# Designing a nanobody against an anti-anti-sigma factor

The target was an anti-anti-sigma factor from Cryptosporangium.

Target sequence: MKDEVRVDGERPEFVPHGDGPPPAAATVSVQNQGDADREAFALVTFVGEIDLGTAPALGDTVLRGTTEATAVVLDLSAVTFLDSAGVRLLDNLVHAYEGRGCVVRLVAPEHGVARFTLTLCAFRSDLVETTVSAARDSLN

Starting nanobody, numbered sequentially along the chain: QVQLQESGGGLVQAGGSLRLSCAASGSISNINIAGWYRQAPGKQREFVAISHNETSYYAGSVKGRFTISRDNAKNTVYLQMNSLEPEDTAVYYCNVRGGLDDYWGQGTQVTVSA

Predicted structure:
């Protein structure tokens, strides 16, 4: 079952309109991946803006959603904004996973917003892959 | 092997409209995330629009003018571009994630004349 949490970044997300879900600044979902032939992992997909306003709720959601995982892929391919607060979130997540013996990888495509910021911040390049498939393969 | 093919680009006057389409040449099941990016000469490729589930995200420069949509039955992603400006001139690229794999199109040129 797909787990998705919507997080407002700067303003209350409540929109007094009855027709559909209100806009969100960011979402994160956790999907367990794996089959008989491959190592299981949690795929954590971020979409939208990761910044000071969204990072705390995103972090809490991700950690609660991955308590049983022994391998995690943090997929940033649909991130549209990533600032220093977002990089601190990612660093904190890496530290949390490594501290409990969980293997962690990040996905930041060559042309994605996250790749640019992670490179500027000299984020641990040994953990960053360009595709989810490459990250999955690196777990074996 | 799956390839994405963009179409619908071309030359249009400022204030005009274009609709870009992005169709797979093979079978892509379970499109999770679809997006459009663009690259003007001498500039880095930049985000234009992303669709995930029922939520769409847009670059500030195109909000209110561009709309991303999907037709899951045709496995096709669209970008409706209205009120085009010369600054929208670029090669537009489609990006789709199906399952765990990322796919990129070859790009289609959009040129907006004053």

However plausible they seem, the structures and binding effects described here were computed, and none was measured.

## 1. T55E

The first design replaced T55, in the binder's CDR2, with glutamate. The starting nanobody, which served as the incumbent, could not be placed reliably on the target, so the threonine had no assignable contacts.

Predicted binding was essentially unchanged, and the change was not kept. E55 only grazed target R6 and A24. An acid can pair with arginine, but this loose approach was apparently too little to matter.

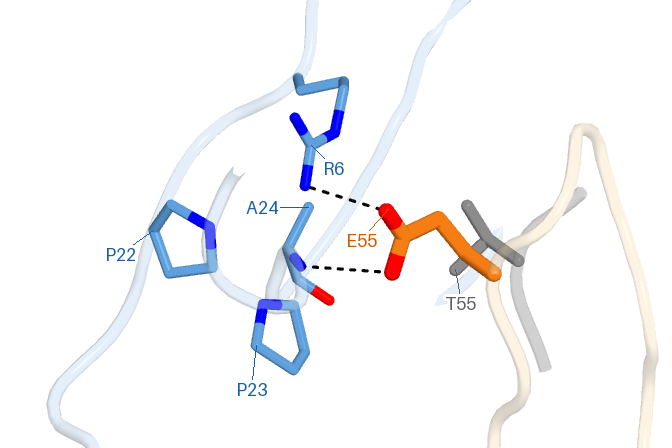
T55E near target R6, P22, P23 and A24, with the old side chain in gray, the new one in orange and target residues in blue. The close-ups each come from a single predicted structure, whose polar contacts are dashed; some don't hold up in repeat predictions, and the text doesn't count them.

## 2. N30S and Y57R

This design combined N30S in CDR1 with Y57R in CDR2. Neither original residue had a known partner on the target.

Predicted binding was reduced, and the incumbent stayed. The variant also lacked a dependable placement, so contacts could not show whether the shorter side chain, the new positive charge or both were responsible.

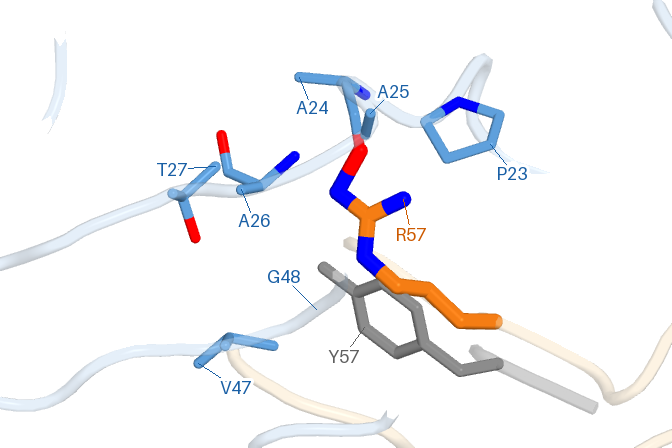
Y57R with target residues P23 to T27, V47 and G48.

## 3. Y57R and R97Q

Y57R was next paired with R97Q, which removed a positive charge from CDR3. The contacts of the old side chains were again undefined.

The pair was expected to reduce affinity and was dropped. No clear binding mode emerged. Suspicion fell on Y57R, which this design shared with the previous one, but neither had tested it alone.

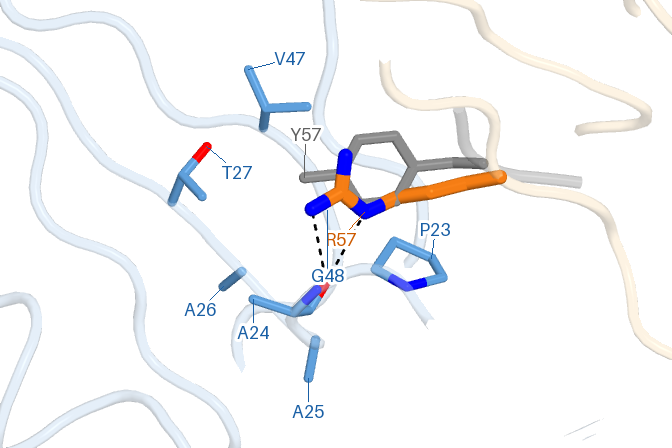
Y57R beside target P23 to T27, V47 and G48.

## 4. E54Y

In CDR2, the acidic E54, which had no established contact, became a bulky, neutral tyrosine.

Predicted binding fell, leaving the starting nanobody in place. The modelled complex remained too uncertain to explain why.

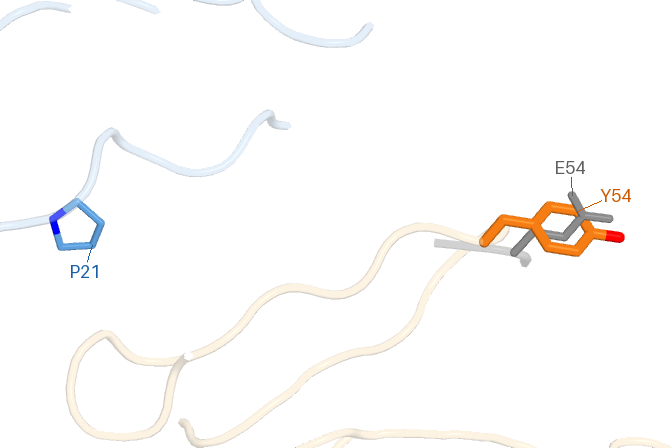
E54Y with target P21.

## 5. L100D

L100D put a short acidic side chain in place of a CDR3 leucine whose partners were still unknown.

The change was expected to reduce affinity and was discarded. Aspartate offers less nonpolar surface than leucine and is costly to bury, but without a trustworthy placement that explanation was only a guess.

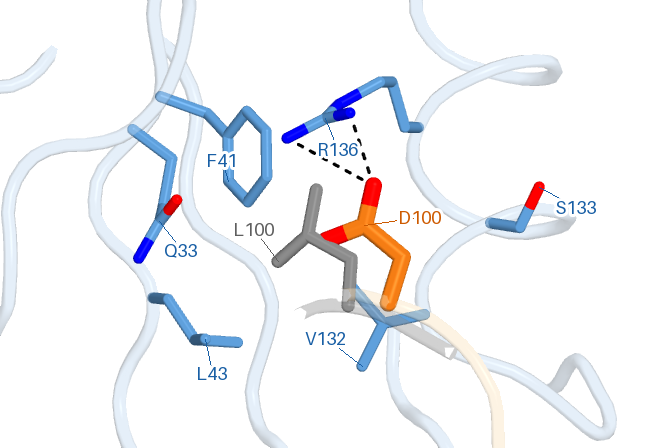
L100D with target Q33, F41, L43, V132, S133 and R136.

## 6. N53L

The polar N53 of CDR2, likewise without defined contacts, was changed to leucine, which is similar in size but hydrophobic.

Predicted binding was greatly improved, and this design became the incumbent. The nanobody now adopted a well-defined position, with L53 resting against target S29. Leucine probably helped because it can be buried against a strand without leaving an amide short of hydrogen bonds.

In this arrangement, binder Y57 lay against target A26, T27, V47 and G48, while binder I33 met target T45 and V47.

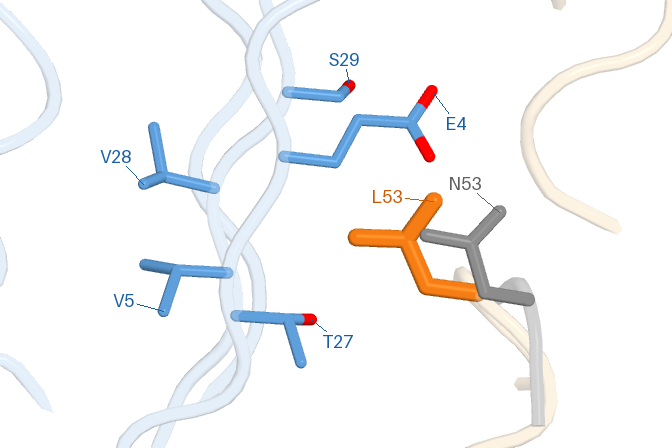
N53L with target E4, V5, T27, V28 and S29, the two binders superimposed.

## 7. L53E

Binder L53, which lay against target S29, was changed to glutamate.

Predicted binding was sharply reduced, so leucine was retained. The nanobody no longer had a reliable position on the target. Together with the asparagine comparison, this suggested that the site preferred a nonpolar side chain to a strongly hydrated one.

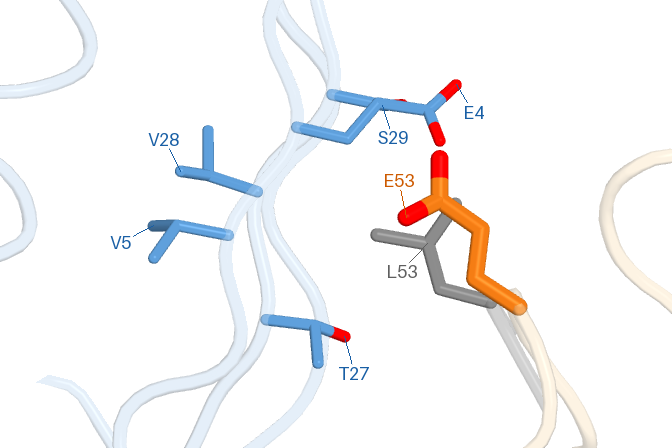
L53E with target E4, V5 and T27 to S29, the two binders overlaid.

## 8. I33L and T55V

This design made I33L in CDR1 and T55V in CDR2. In the incumbent, I33 touched target T45 and V47, and binder T55 touched target A24 and T27.

Together the changes were expected to reduce affinity substantially, and neither was kept. L33 now met target A78 instead of the isoleucine's partners, while binder V55 lay against target R6 and T27. Binder I50 also gained contact with target A78, and binder N30 lost its hydrogen bond to target Q31.

Both substitutions were chemically conservative, yet the interface appeared to shift. The cause could have been altered branching at position 33, the missing hydroxyl at 55, or both.

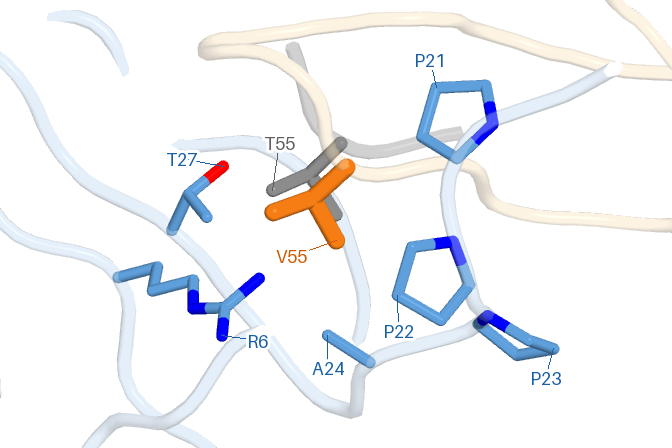
T55V with target R6, P21 to A24 and T27.

## 9. S56T

S56T added a methyl group to a CDR2 serine that only brushed target P23.

Predicted binding was about the same, and the incumbent stood. T56 made no persistent contact with the target, consistent with a peripheral position where a small addition mattered little.

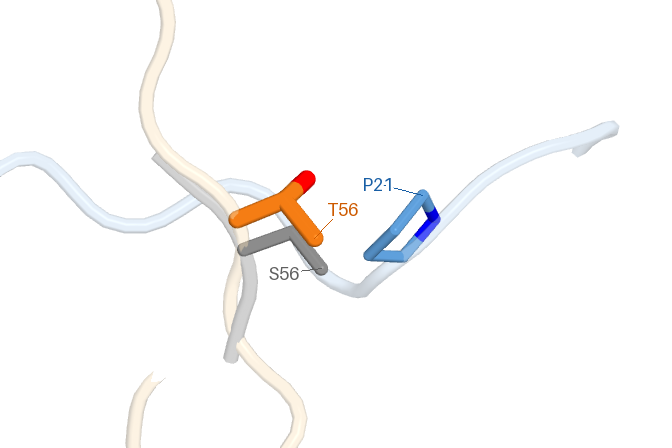
S56T with target P21.

## 10. Y57R

Y57R was now made alone, on the N53L incumbent. The binder's tyrosine covered target A26, T27, V47 and G48, and hydrogen bonded to the backbone and side chain of T27.

A large reduction in affinity was predicted, and the change was rejected. The complex could no longer be modelled with confidence. A flexible, charged arginine was probably a poor substitute for a ring on this uncharged patch of small residues.

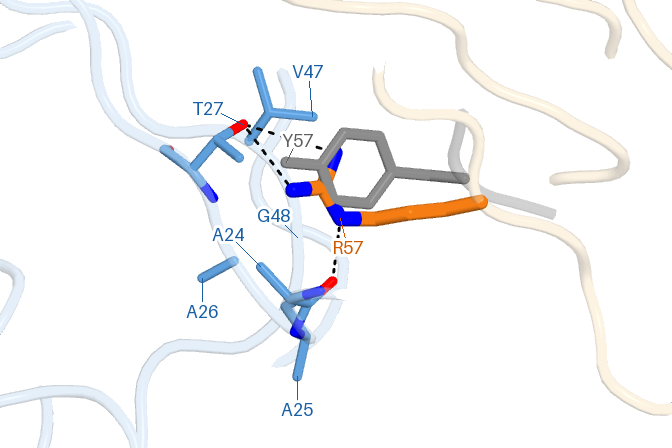
Y57R with target A24 to T27, V47 and G48.

## 11. Y57E

The same binder tyrosine, with its packing around target T27 and V47 and its hydrogen bonding to T27, was replaced by glutamate.

Predicted binding was again greatly reduced, and the incumbent was retained. This variant also had no dependable placement. Since both signs of charge fared badly, the likely problem was burying a charge while giving up nonpolar surface.

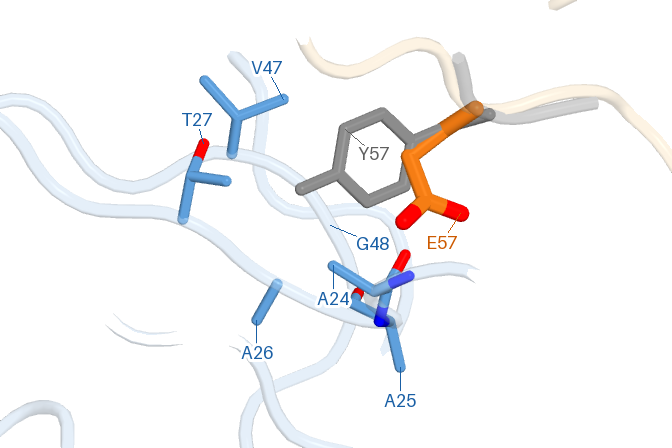
Y57E with target A24 to T27, V47 and G48.

## 12. T55E and Y57F

Two CDR2 changes came together, T55E and Y57F. T55 had rested on target A24 and T27. Binder Y57 had covered target A26, T27, V47 and G48 while hydrogen bonding to T27.

The pair was expected to enhance affinity, and both joined N53L in a new incumbent. E55 kept the threonine's contacts and added packing and a salt bridge with target R6. F57 gave up the tyrosine's hydrogen bonds but kept its packing partners and also reached target A25. Elsewhere, binder N30 lost its hydrogen bond to target Q31.

The salt bridge, a better-seated ring or both could have produced the gain. T55E alone had made no difference in design 1, but that nanobody lacked L53, so the comparison could not assign the credit.

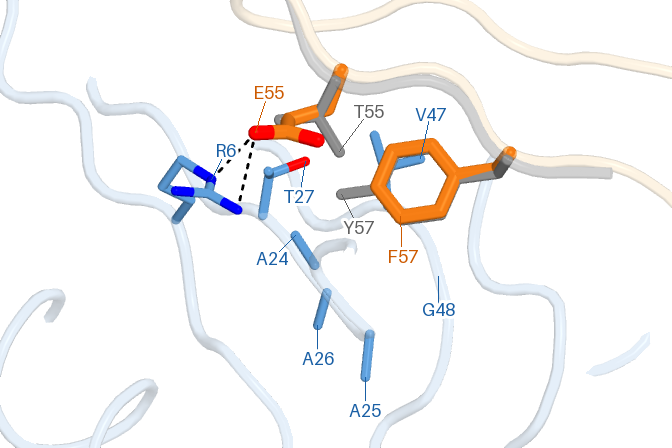
Y57F and T55E with target R6, A24 to T27, V47 and G48.

## 13. L53E

L53E was made again on the updated incumbent, where the leucine contacted target E4, T27 and S29.

Predicted binding dropped steeply, and leucine stayed. This time the model offered a reason: binder E53 sat against target E4, bringing like charges together. Binder N32 lost its hydrogen bonds to target S29 and Q31, and binder I50 left target V47, although binder L100 gained contact with target Q33. Repulsion at one position seemed to disturb the neighbouring loops as well.

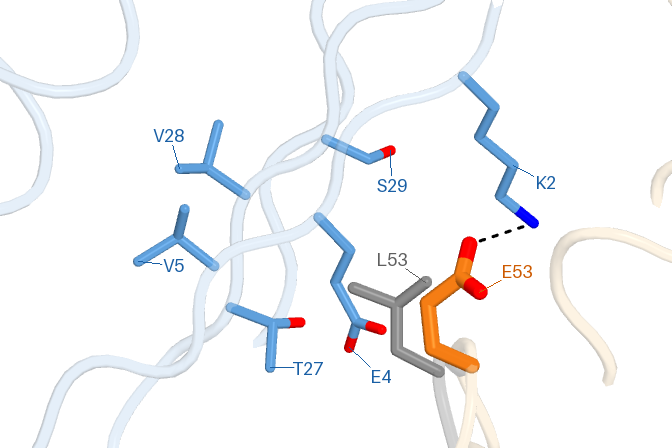
L53E with target K2, E4, V5 and T27 to S29.

## 14. I33V

I33V shortened by one carbon the CDR1 side chain that touched target T45 and V47.

Predicted binding was improved, and V33 was carried forward with the three earlier changes. The valine still met target V47 but no longer reached T45, so added contact did not explain the gain.

Valine keeps isoleucine's branching next to the backbone, and its smaller size may have eased a tight fit. The leucine in design 8 had neither that branching nor the smaller size, though its effect was never separated from T55V.

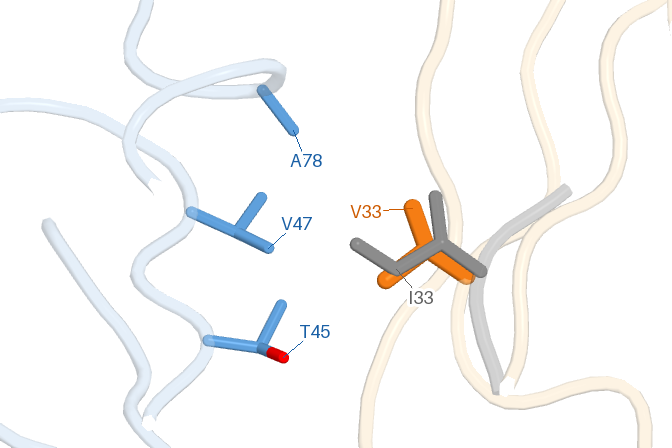
I33V with target T45, V47 and A78.

## 15. N30Y

N30 in CDR1, which made only glancing contact with target K2 and Q31, became tyrosine.

No appreciable change in affinity was predicted, and the asparagine was kept. Y30 did settle against target Q31. Contact with a flexible polar side chain at the rim of the site may simply have been worth little.

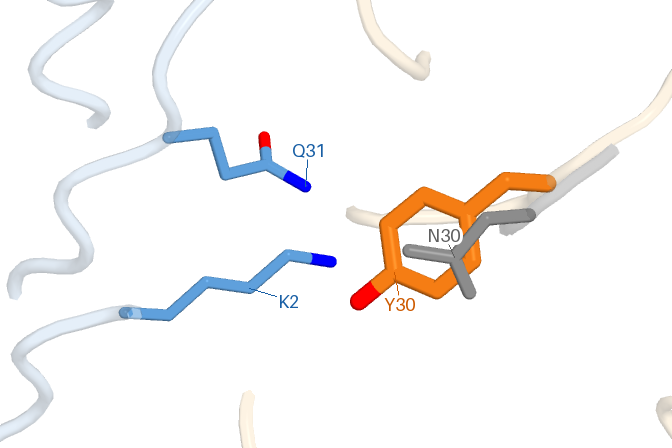
N30Y with target K2 and Q31.

## 16. F57I

Binder F57, spread across target A25, A26, T27, V47 and G48, was exchanged for isoleucine.

Predicted binding was roughly unchanged, and the incumbent kept phenylalanine. I57 packed only against target V47, so the ring's broader footprint was apparently dispensable. Read alongside the arginine and glutamate designs, this suggested that the main need was an uncharged, largely hydrophobic side chain over target V47.

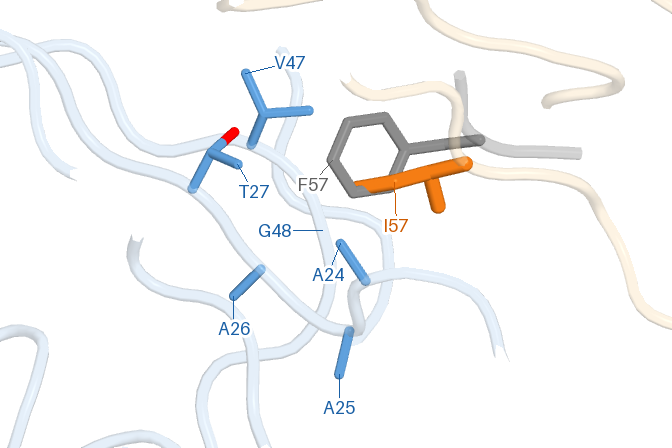
F57I with target A24 to T27, V47 and G48.

## 17. G98K

G98K placed a long, positively charged side chain on a CDR3 glycine that lightly touched target Q31.

The change was expected to reduce affinity and was not adopted. K98 found no lasting partner. Binder N32 lost its hydrogen bond to target S29 and gained one to target T45, binder V33 came off target V47, and binder L100 picked up target Q33.

Glycine takes little room and permits backbone shapes that other residues resist. Losing either property could have displaced the surrounding contacts.

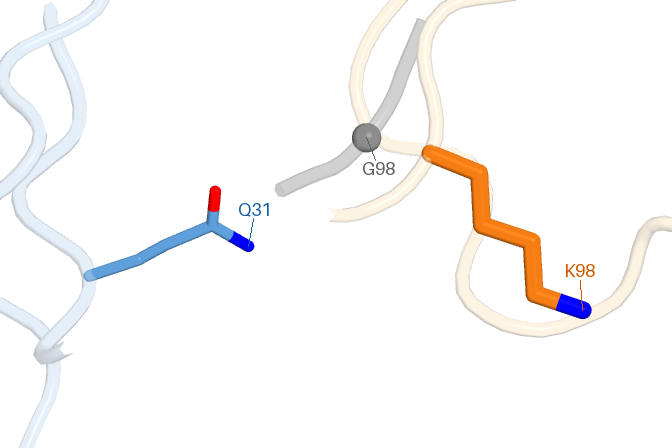
G98K with target Q31.

## 18. L53F and G98H

This design introduced rings in two loops, L53F in CDR2 and G98H in CDR3. The leucine had contacted target E4, T27 and S29, and the glycine had skimmed target Q31.

Predicted binding was greatly reduced, and the incumbent remained. F53 still met target E4 and S29 but not T27, while binder H98 made no stable contact. Binder N32 lost its hydrogen bond to target S29, and binder I50 and H52 lost their packing on target V47 and V28, respectively.

Some of these shifts echoed G98K, which pointed to a cost of replacing the glycine. Phenylalanine may also have been too bulky at position 53, but the two effects could not be separated.

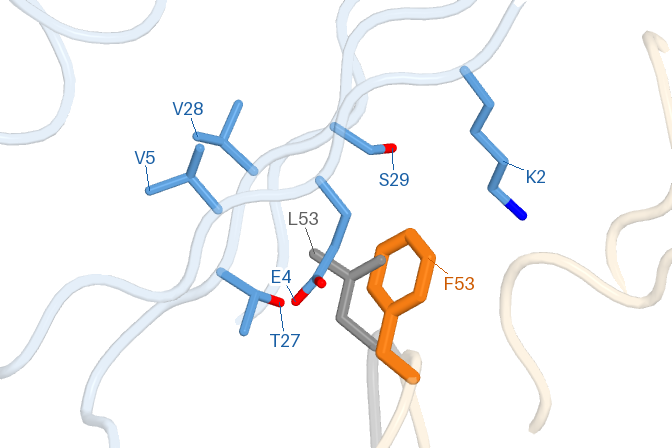
L53F with target K2, E4, V5 and T27 to S29.

## What this target wants from a binder

The best design overall was design 14, carrying I33V, N53L, T55E and Y57F. Its complex was modelled with confidence, and its predicted binding was far better than that of the starting nanobody.

Final sequence: QVQLQESGGGLVQAGGSLRLSCAASGSISNINVAGWYRQAPGKQREFVAISHLEESFYAGSVKGRFTISRDNAKNTVYLQMNSLEPEDTAVYYCNVRGGLDDYWGQGTQVTVSA

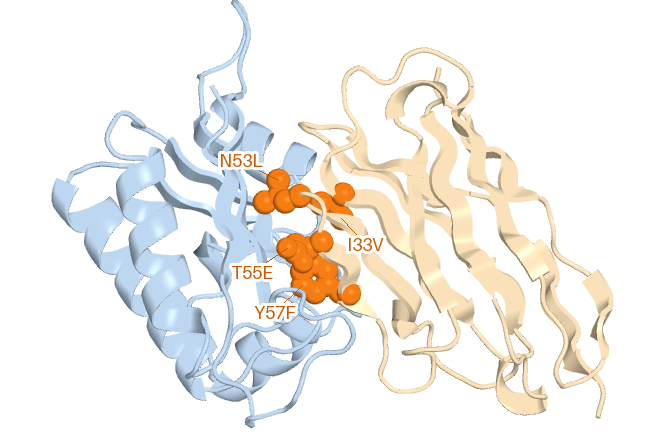
The whole final complex, with the target in pale blue, the binder in pale orange and the side chains that differ from the start as orange spheres.

The predictions favored an interface built around CDR2, lying across target A25 to S29 and V47. At binder position 53 they favored leucine, which gave the largest gain and packed against target E4, T27 and S29. At position 57 they favored a hydrophobic side chain over target V47, with phenylalanine and isoleucine about equal. Glutamate at 55 formed a salt bridge with target R6, though a benefit appeared only in combination with Y57F. In CDR1, valine was preferred to isoleucine at position 33.

Unchanged residues completed the modelled interface. Binder H52 hydrogen bonded to target T27 and S29, and binder N32 to target S29 and Q31. Binder I50 rested on target V47, and framework F47 on target T80. In CDR3, R97 formed a salt bridge with target D75 and a hydrogen bond with target S77, the backbone of binder G99 bonded to target Q31, and binder L100 lay against target R136. Most of these were never varied, so their importance was inferred from the structure.

The predictions argued against an acid at binder position 53, next to target E4, and against either charge at 57. They also disfavored large side chains in place of binder G98 and, in the starting nanobody, E54Y and L100D. Added bulk at binder positions 30 and 56 brought no predicted gain. Overall, they favored closely fitting nonpolar side chains on the target's strands, with the surrounding hydrogen bonds to target S29 left intact.